The target was a response regulator from Pseudomonadota, a member of the protein family that relays signals in bacterial two-component systems. Its binding site lay along a helix and the neighbouring loops, where hydrophobic side chains sat among charged and polar ones.

Target sequence: MAMMAQRTVVVVIDDDASLLKSVARLLACHGIESRTFASAEALLESDSVQTATCLLLDIHLGGISGIALQRRLAASGSKWPVIFMTASDDEATRNEAMDAGCIAYLRKPFAQDDLLNALSKAQA

Starting minibinder, 82 residues: SEEDEEKKEKLRERLKKIFDKKGIKFLWIEDAEEDEISENTAVVGYNVKENYVVLNLFRGGKYSWLGLYPEDFFEALEKLLK

The helix presented the target's L19, S22, R25, L26 and C29, while the loops supplied D16 and the K108, P109, F110 stretch. The binder met them mainly with its third and fourth strands. All structures and binding effects here were computed, and would need confirming by experiment.

## Round 1: Y52T+L68A+Y69K

The Y52T+L68A+Y69K variant's predicted grip on the target was far looser than the starting design's. The binder's Y52, on the third strand, had hydrogen-bonded to the target's D16 and rested against K108 and P109, whereas threonine only grazed D16. Binder positions 68 and 69 lost touch with P109, and the salt bridge from the binder's E50 to the target's K108 disappeared. Losing Y52 was a plausible cause, but the substitutions were not separated.

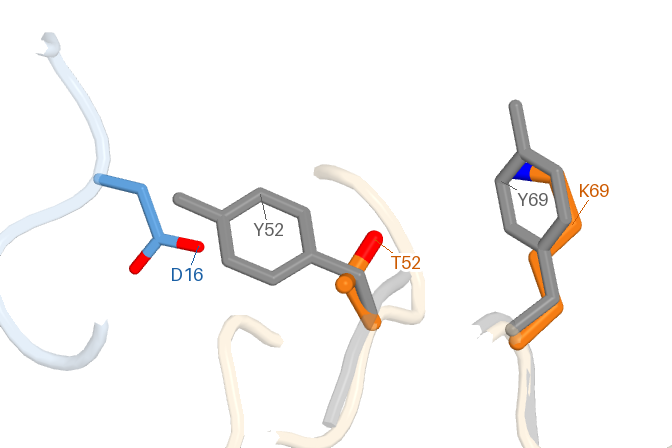
Y52T and Y69K near the target's D16, with the old binder laid onto the new pose, old side chains in gray, new ones in orange and target residues in blue. Throughout, dashed lines are the polar contacts of just the one model drawn; the text follows the consensus of the predictions, so the two can differ.

## Round 2: W65F

Owing to W65F, the modelled complex weakened greatly, and no reliable binding arrangement emerged. The binder's W65, on the fourth strand, had hydrogen-bonded to the target's S22 while lying against L26, F110 and Q112. Phenylalanine is smaller and lacks the indole NH, so it probably could not fill both roles.

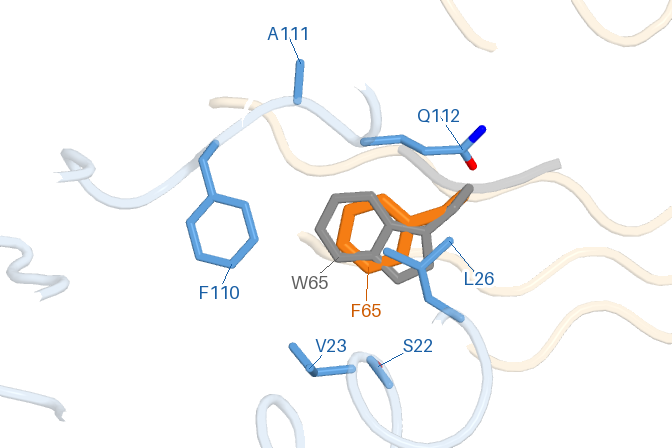
W65F with the target's S22, L26, F110 and Q112.

## Round 3: Y63W

Per the model, Y63W probably impaired recognition of the target. The binder's Y63, also on the fourth strand, had touched the target's L26 and C29 and hydrogen-bonded to the L26 backbone. Tryptophan reached R25 and C29 but gave up L26, suggesting that its larger ring system fitted poorly against the helix.

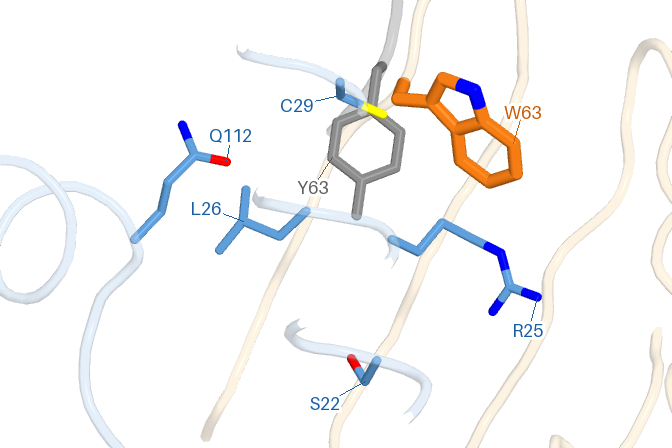
Y63W beside the target's R25, L26 and C29.

## Round 4: Y52L

Next came Y52L, and the predicted call was greatly reduced binding. The variant could not be placed on the target with confidence. Leucine kept hydrophobic character, but had neither a hydroxyl for the target's D16 nor a flat ring for K108 and P109. A greasy side chain alone was apparently not enough here.

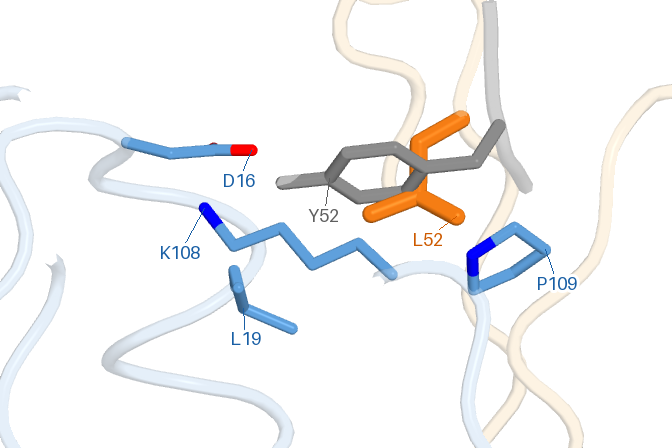
Y52L among the target's D16, L19, K108 and P109.

## Round 5: N56H

Under N56H, predicted binding was far worse, with no dependable placement of the binder. Its N56, on the third strand, had hydrogen-bonded to the target's S22 and touched R25. Histidine can also form hydrogen bonds, but its rigid ring may have been the wrong shape for this spot.

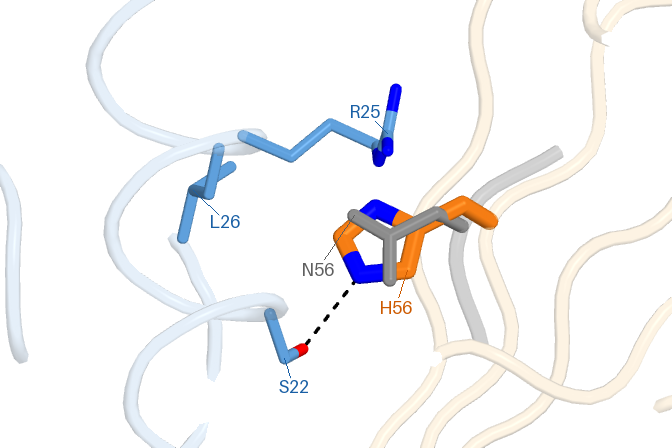
N56H facing the target's S22, R25 and L26.

## Round 6: Y52K+N56V+L68V

The Y52K+N56V+L68V variant's computed grip was much looser, and its position on the target was uncertain. It removed the binder groups that had hydrogen-bonded to the target's D16 and S22 from positions 52 and 56, while L68 had only brushed P109. Lysine could in principle pair with D16, but would also sit near the positive K108. No single substitution could be blamed.

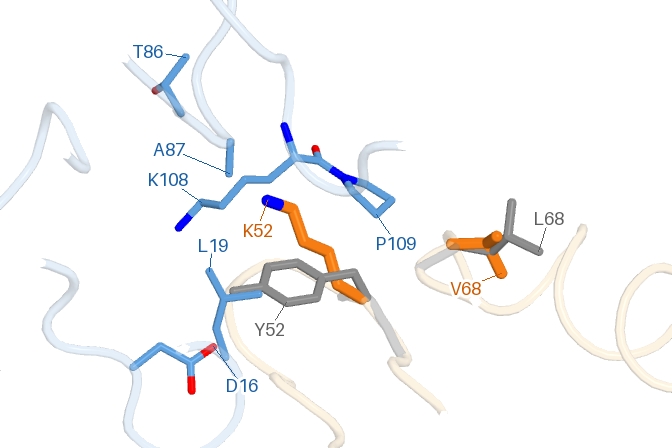
Y52K and L68V near the target's D16, K108 and P109, with the variant laid onto the earlier design's pose.

## Round 7: I37L

With I37L, the modelled complex stayed about as strong as before. This binder loop residue went from grazing the target's R25 to resting on C29, and the backbones of the binder's E33 and E36 gained hydrogen bonds to R25. The extra contacts brought no clear benefit, so the starting design remained the best design so far.

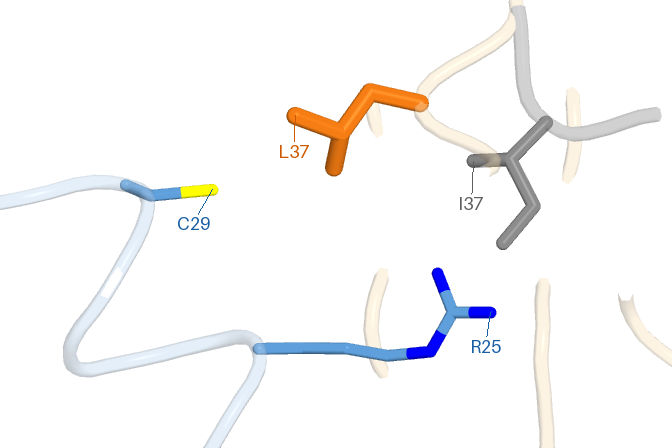
I37L by the target's R25 and C29, with the old binder laid onto the new pose.

## Round 8: Y63F

Per the model, Y63F probably enhanced recognition of the target. Removing the hydroxyl cost the hydrogen bond to the target's L26 backbone, but the ring kept L26 and C29 and added R25. Closer seating against the helix seemed to outweigh that bond in this setting. The variant became the best design so far.

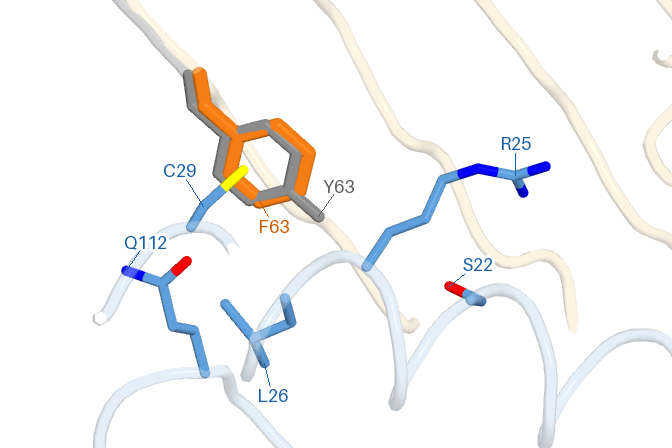
Y63F against the target's R25, L26 and C29.

## Round 9: F63L

For F63L, the predicted call was reduced binding. Leucine still touched the target's L26 and C29 but no longer reached R25. Taken with the tryptophan result, this suggested that a single aromatic ring was the best fit at binder position 63, and F63 stayed.

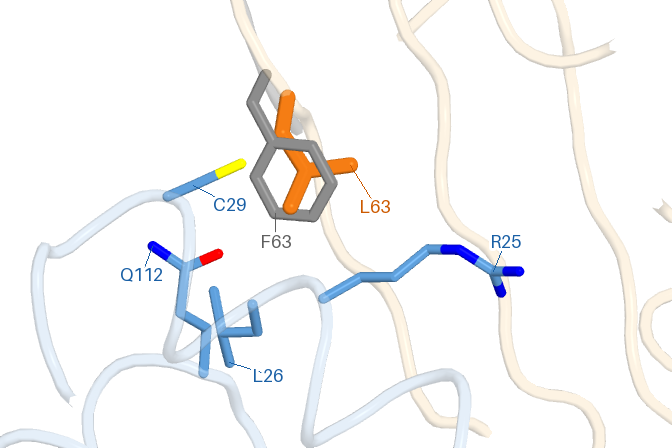
F63L with the target's R25, L26 and C29.

## Round 10: G67M

Under G67M, predicted binding was better. Glycine, on the binder's fourth strand, had made only glancing contact with the target's P109 and F110. Methionine lay against both and also reached L19 and K108, although the binder's Y52 lost its contact with P109. A flexible, nonpolar side chain plausibly suited this largely hydrophobic patch. The best design so far now carried F63 and M67.

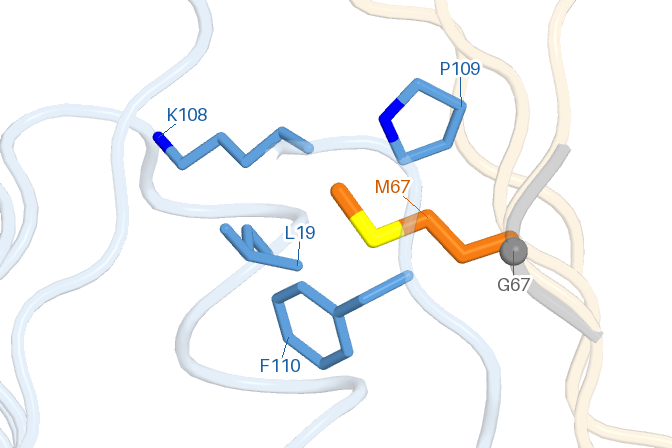
G67M among the target's L19, K108, P109 and F110.

## Round 11: F58Y+F63Y+M67A

The F58Y+F63Y+M67A variant's predicted grip was looser than that of the best design so far. At binder position 58, tyrosine only skimmed the target's R25, where phenylalanine had made firm contact. Y63 regained its bond to the L26 backbone but lost R25, and A67 scarcely reached P109 and F110. Contact thinned on both the helix and the loop, and the loss could not be pinned on one substitution.

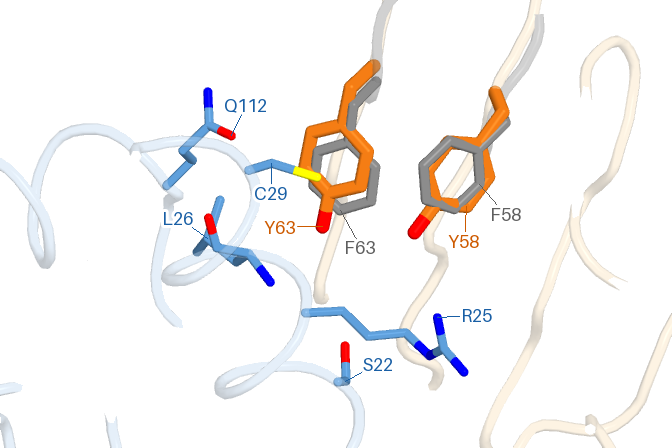
F63Y and F58Y near the target's R25, L26 and C29.

## Round 12: L68M

After L68M, the modelled complex held about as well as before. Leucine and methionine alike only brushed the target's P109, so this fourth-strand position appeared to contribute little directly. L68 was retained.

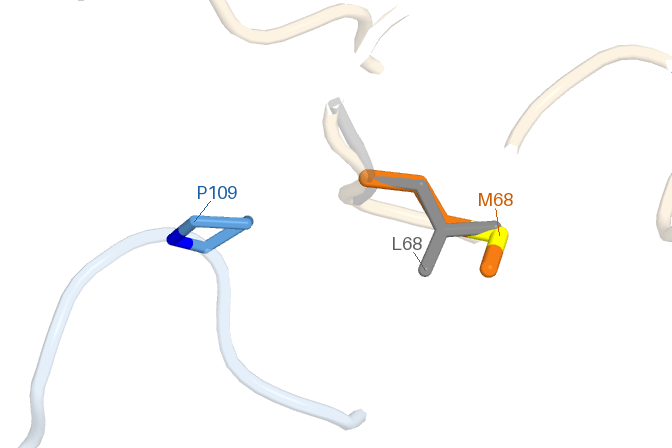
L68M next to the target's P109.

## Round 13: M67L

Per the model, M67L probably left recognition of the target intact. Leucine lost the target's K108 but kept L19, P109 and F110, and the binder's Y52 settled against D16. The patch evidently accepted another nonpolar side chain, but with no gain, M67 stayed.

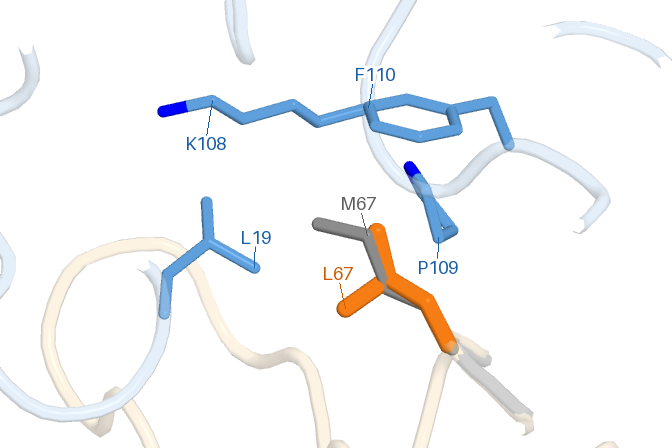
M67L with the target's L19, K108, P109 and F110.

## Round 14: M67Q

M67Q followed, with a predicted call of reduced binding. Glutamine kept the target's P109 and F110 and even hydrogen-bonded to the F110 backbone, but lost L19 and K108. Since it is close to methionine in length, polarity was the likelier problem: the new bond may not have repaid the cost of stripping water from an amide.

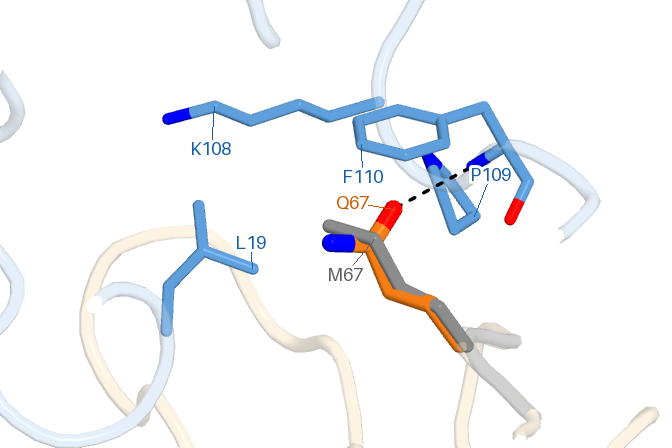
M67Q with the target's L19, K108, P109 and F110.

## Round 15: E50V

Under E50V, predicted binding was worse. The binder's loop residue E50 had touched the target's A87 and formed a salt bridge with K108, while sitting near the like-charged D58. Valine kept only A87. The binder's E34 and F58 also lost their contacts with the target's R25, although other hydrogen bonds to the helix appeared. The bridge to K108 was probably worth more than relief from the repulsion.

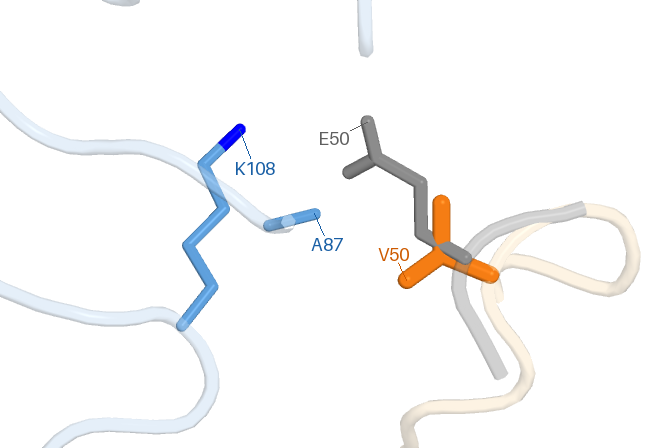
E50V beside the target's A87 and K108.

## Round 16: Y69E

The Y69E variant's computed grip was neither noticeably tighter nor looser. Glutamate touched the target's P109 as tyrosine had, and the binder's N56 gained a hydrogen bond to the S22 backbone. This binder loop position did not seem to need a ring, though the substitution was not carried forward.

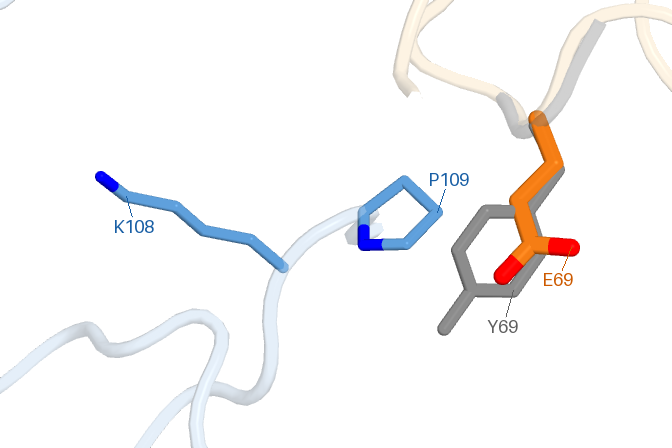
Y69E near the target's K108 and P109.

## Round 17: I29A+N56E+F63Y

Owing to I29A+N56E+F63Y, the modelled complex strengthened. The binder's loop residue I29 had covered the target's S18, K21 and S22, while alanine only grazed S18. E56 traded asparagine's hydrogen bond with S22 for a salt bridge to R25. Y63 now hydrogen-bonded to the S22 backbone while keeping R25, L26 and C29, so it sat differently from the starting tyrosine.

The contacts shifted nearby too, with the binder's I37 gaining the target's R25 and its F58 losing it. The new charge pair was an appealing explanation, but only the combination could be credited. This became the best design so far.

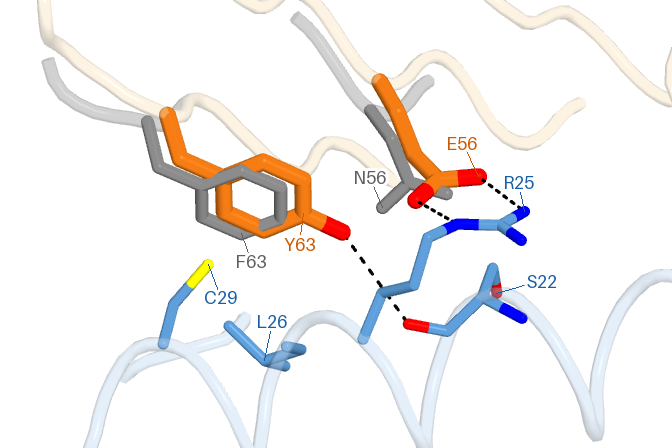
F63Y and N56E against the target's S22, R25, L26 and C29.

## Round 18: E34M

Per the model, E34M probably left recognition unchanged. The binder's loop residue E34 had formed a salt bridge with the target's R25, and methionine simply leaned on that arginine instead. With E56 also pairing with R25, the loop's charge may have been dispensable. E34 was kept.

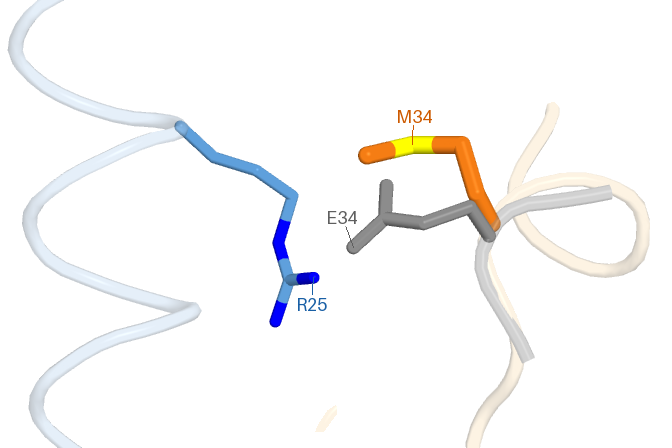
E34M beside the target's R25.

## Round 19: M67A

For M67A on its own, the predicted call was essentially no effect on binding. Alanine kept the target's P109 but lost L19, K108 and F110, while the binder's Y52 regained P109. The contacts did not really explain why so much could be given up. Methionine's bulk was evidently not essential in this background, which also cautioned against blaming alanine for round 11. M67 was retained.

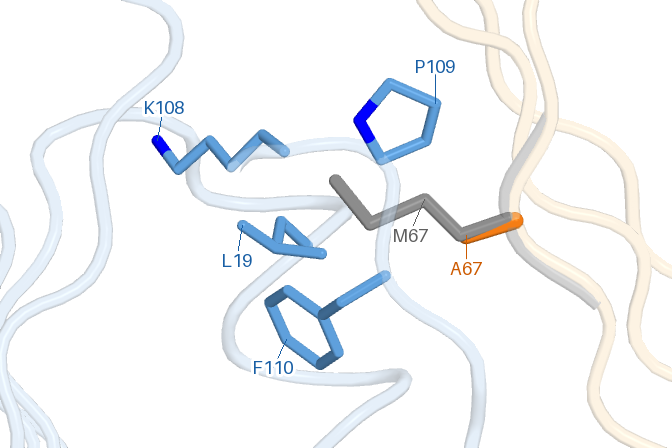
M67A with the target's L19, K108, P109 and F110.

## What the predictions favored

The best design overall came from round 17, and its predicted binding was far better than the start's, with a confidently modelled interface. It differed by I29A+N56E+G67M, position 63 having returned to tyrosine.

Final sequence: SEEDEEKKEKLRERLKKIFDKKGIKFLWAEDAEEDEISENTAVVGYNVKENYVVLELFRGGKYSWLMLYPEDFFEALEKLLK

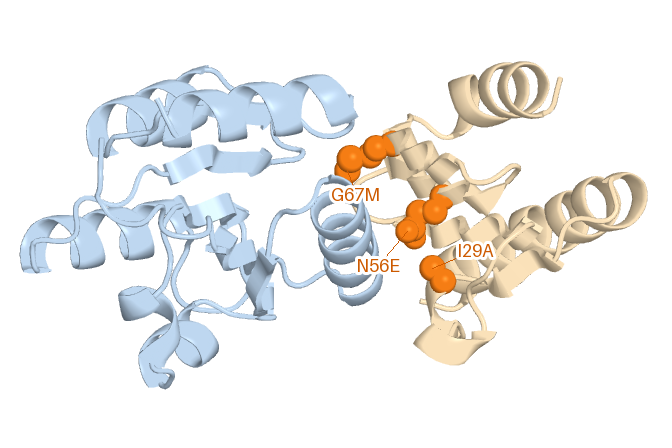
The whole final complex, with the target in pale blue, the binder in pale orange and side chains that differ from the start as orange spheres.

The predictions most strongly favored aromatic binder residues that could also hydrogen-bond: Y52 for the target's D16 and K108, and W65 for S22, L26 and F110. Binder position 63 favored a single ring against R25, L26 and C29, either phenylalanine or tyrosine depending on its surroundings. Position 67 favored a nonpolar side chain facing the P109 patch, with methionine improving on glycine, and leucine or, in the final background, alanine matching it.

Acidic binder residues suited the target's positive charges, with E50 at K108 and E56 at R25, although E56 was only tested in combination. Binder positions 34, 37, 68 and 69 tolerated the single substitutions tried. The predictions argued against replacing Y52, shrinking W65 to phenylalanine, removing the charge at 50, or placing histidine at 56, tryptophan or leucine at 63, or glutamine at 67.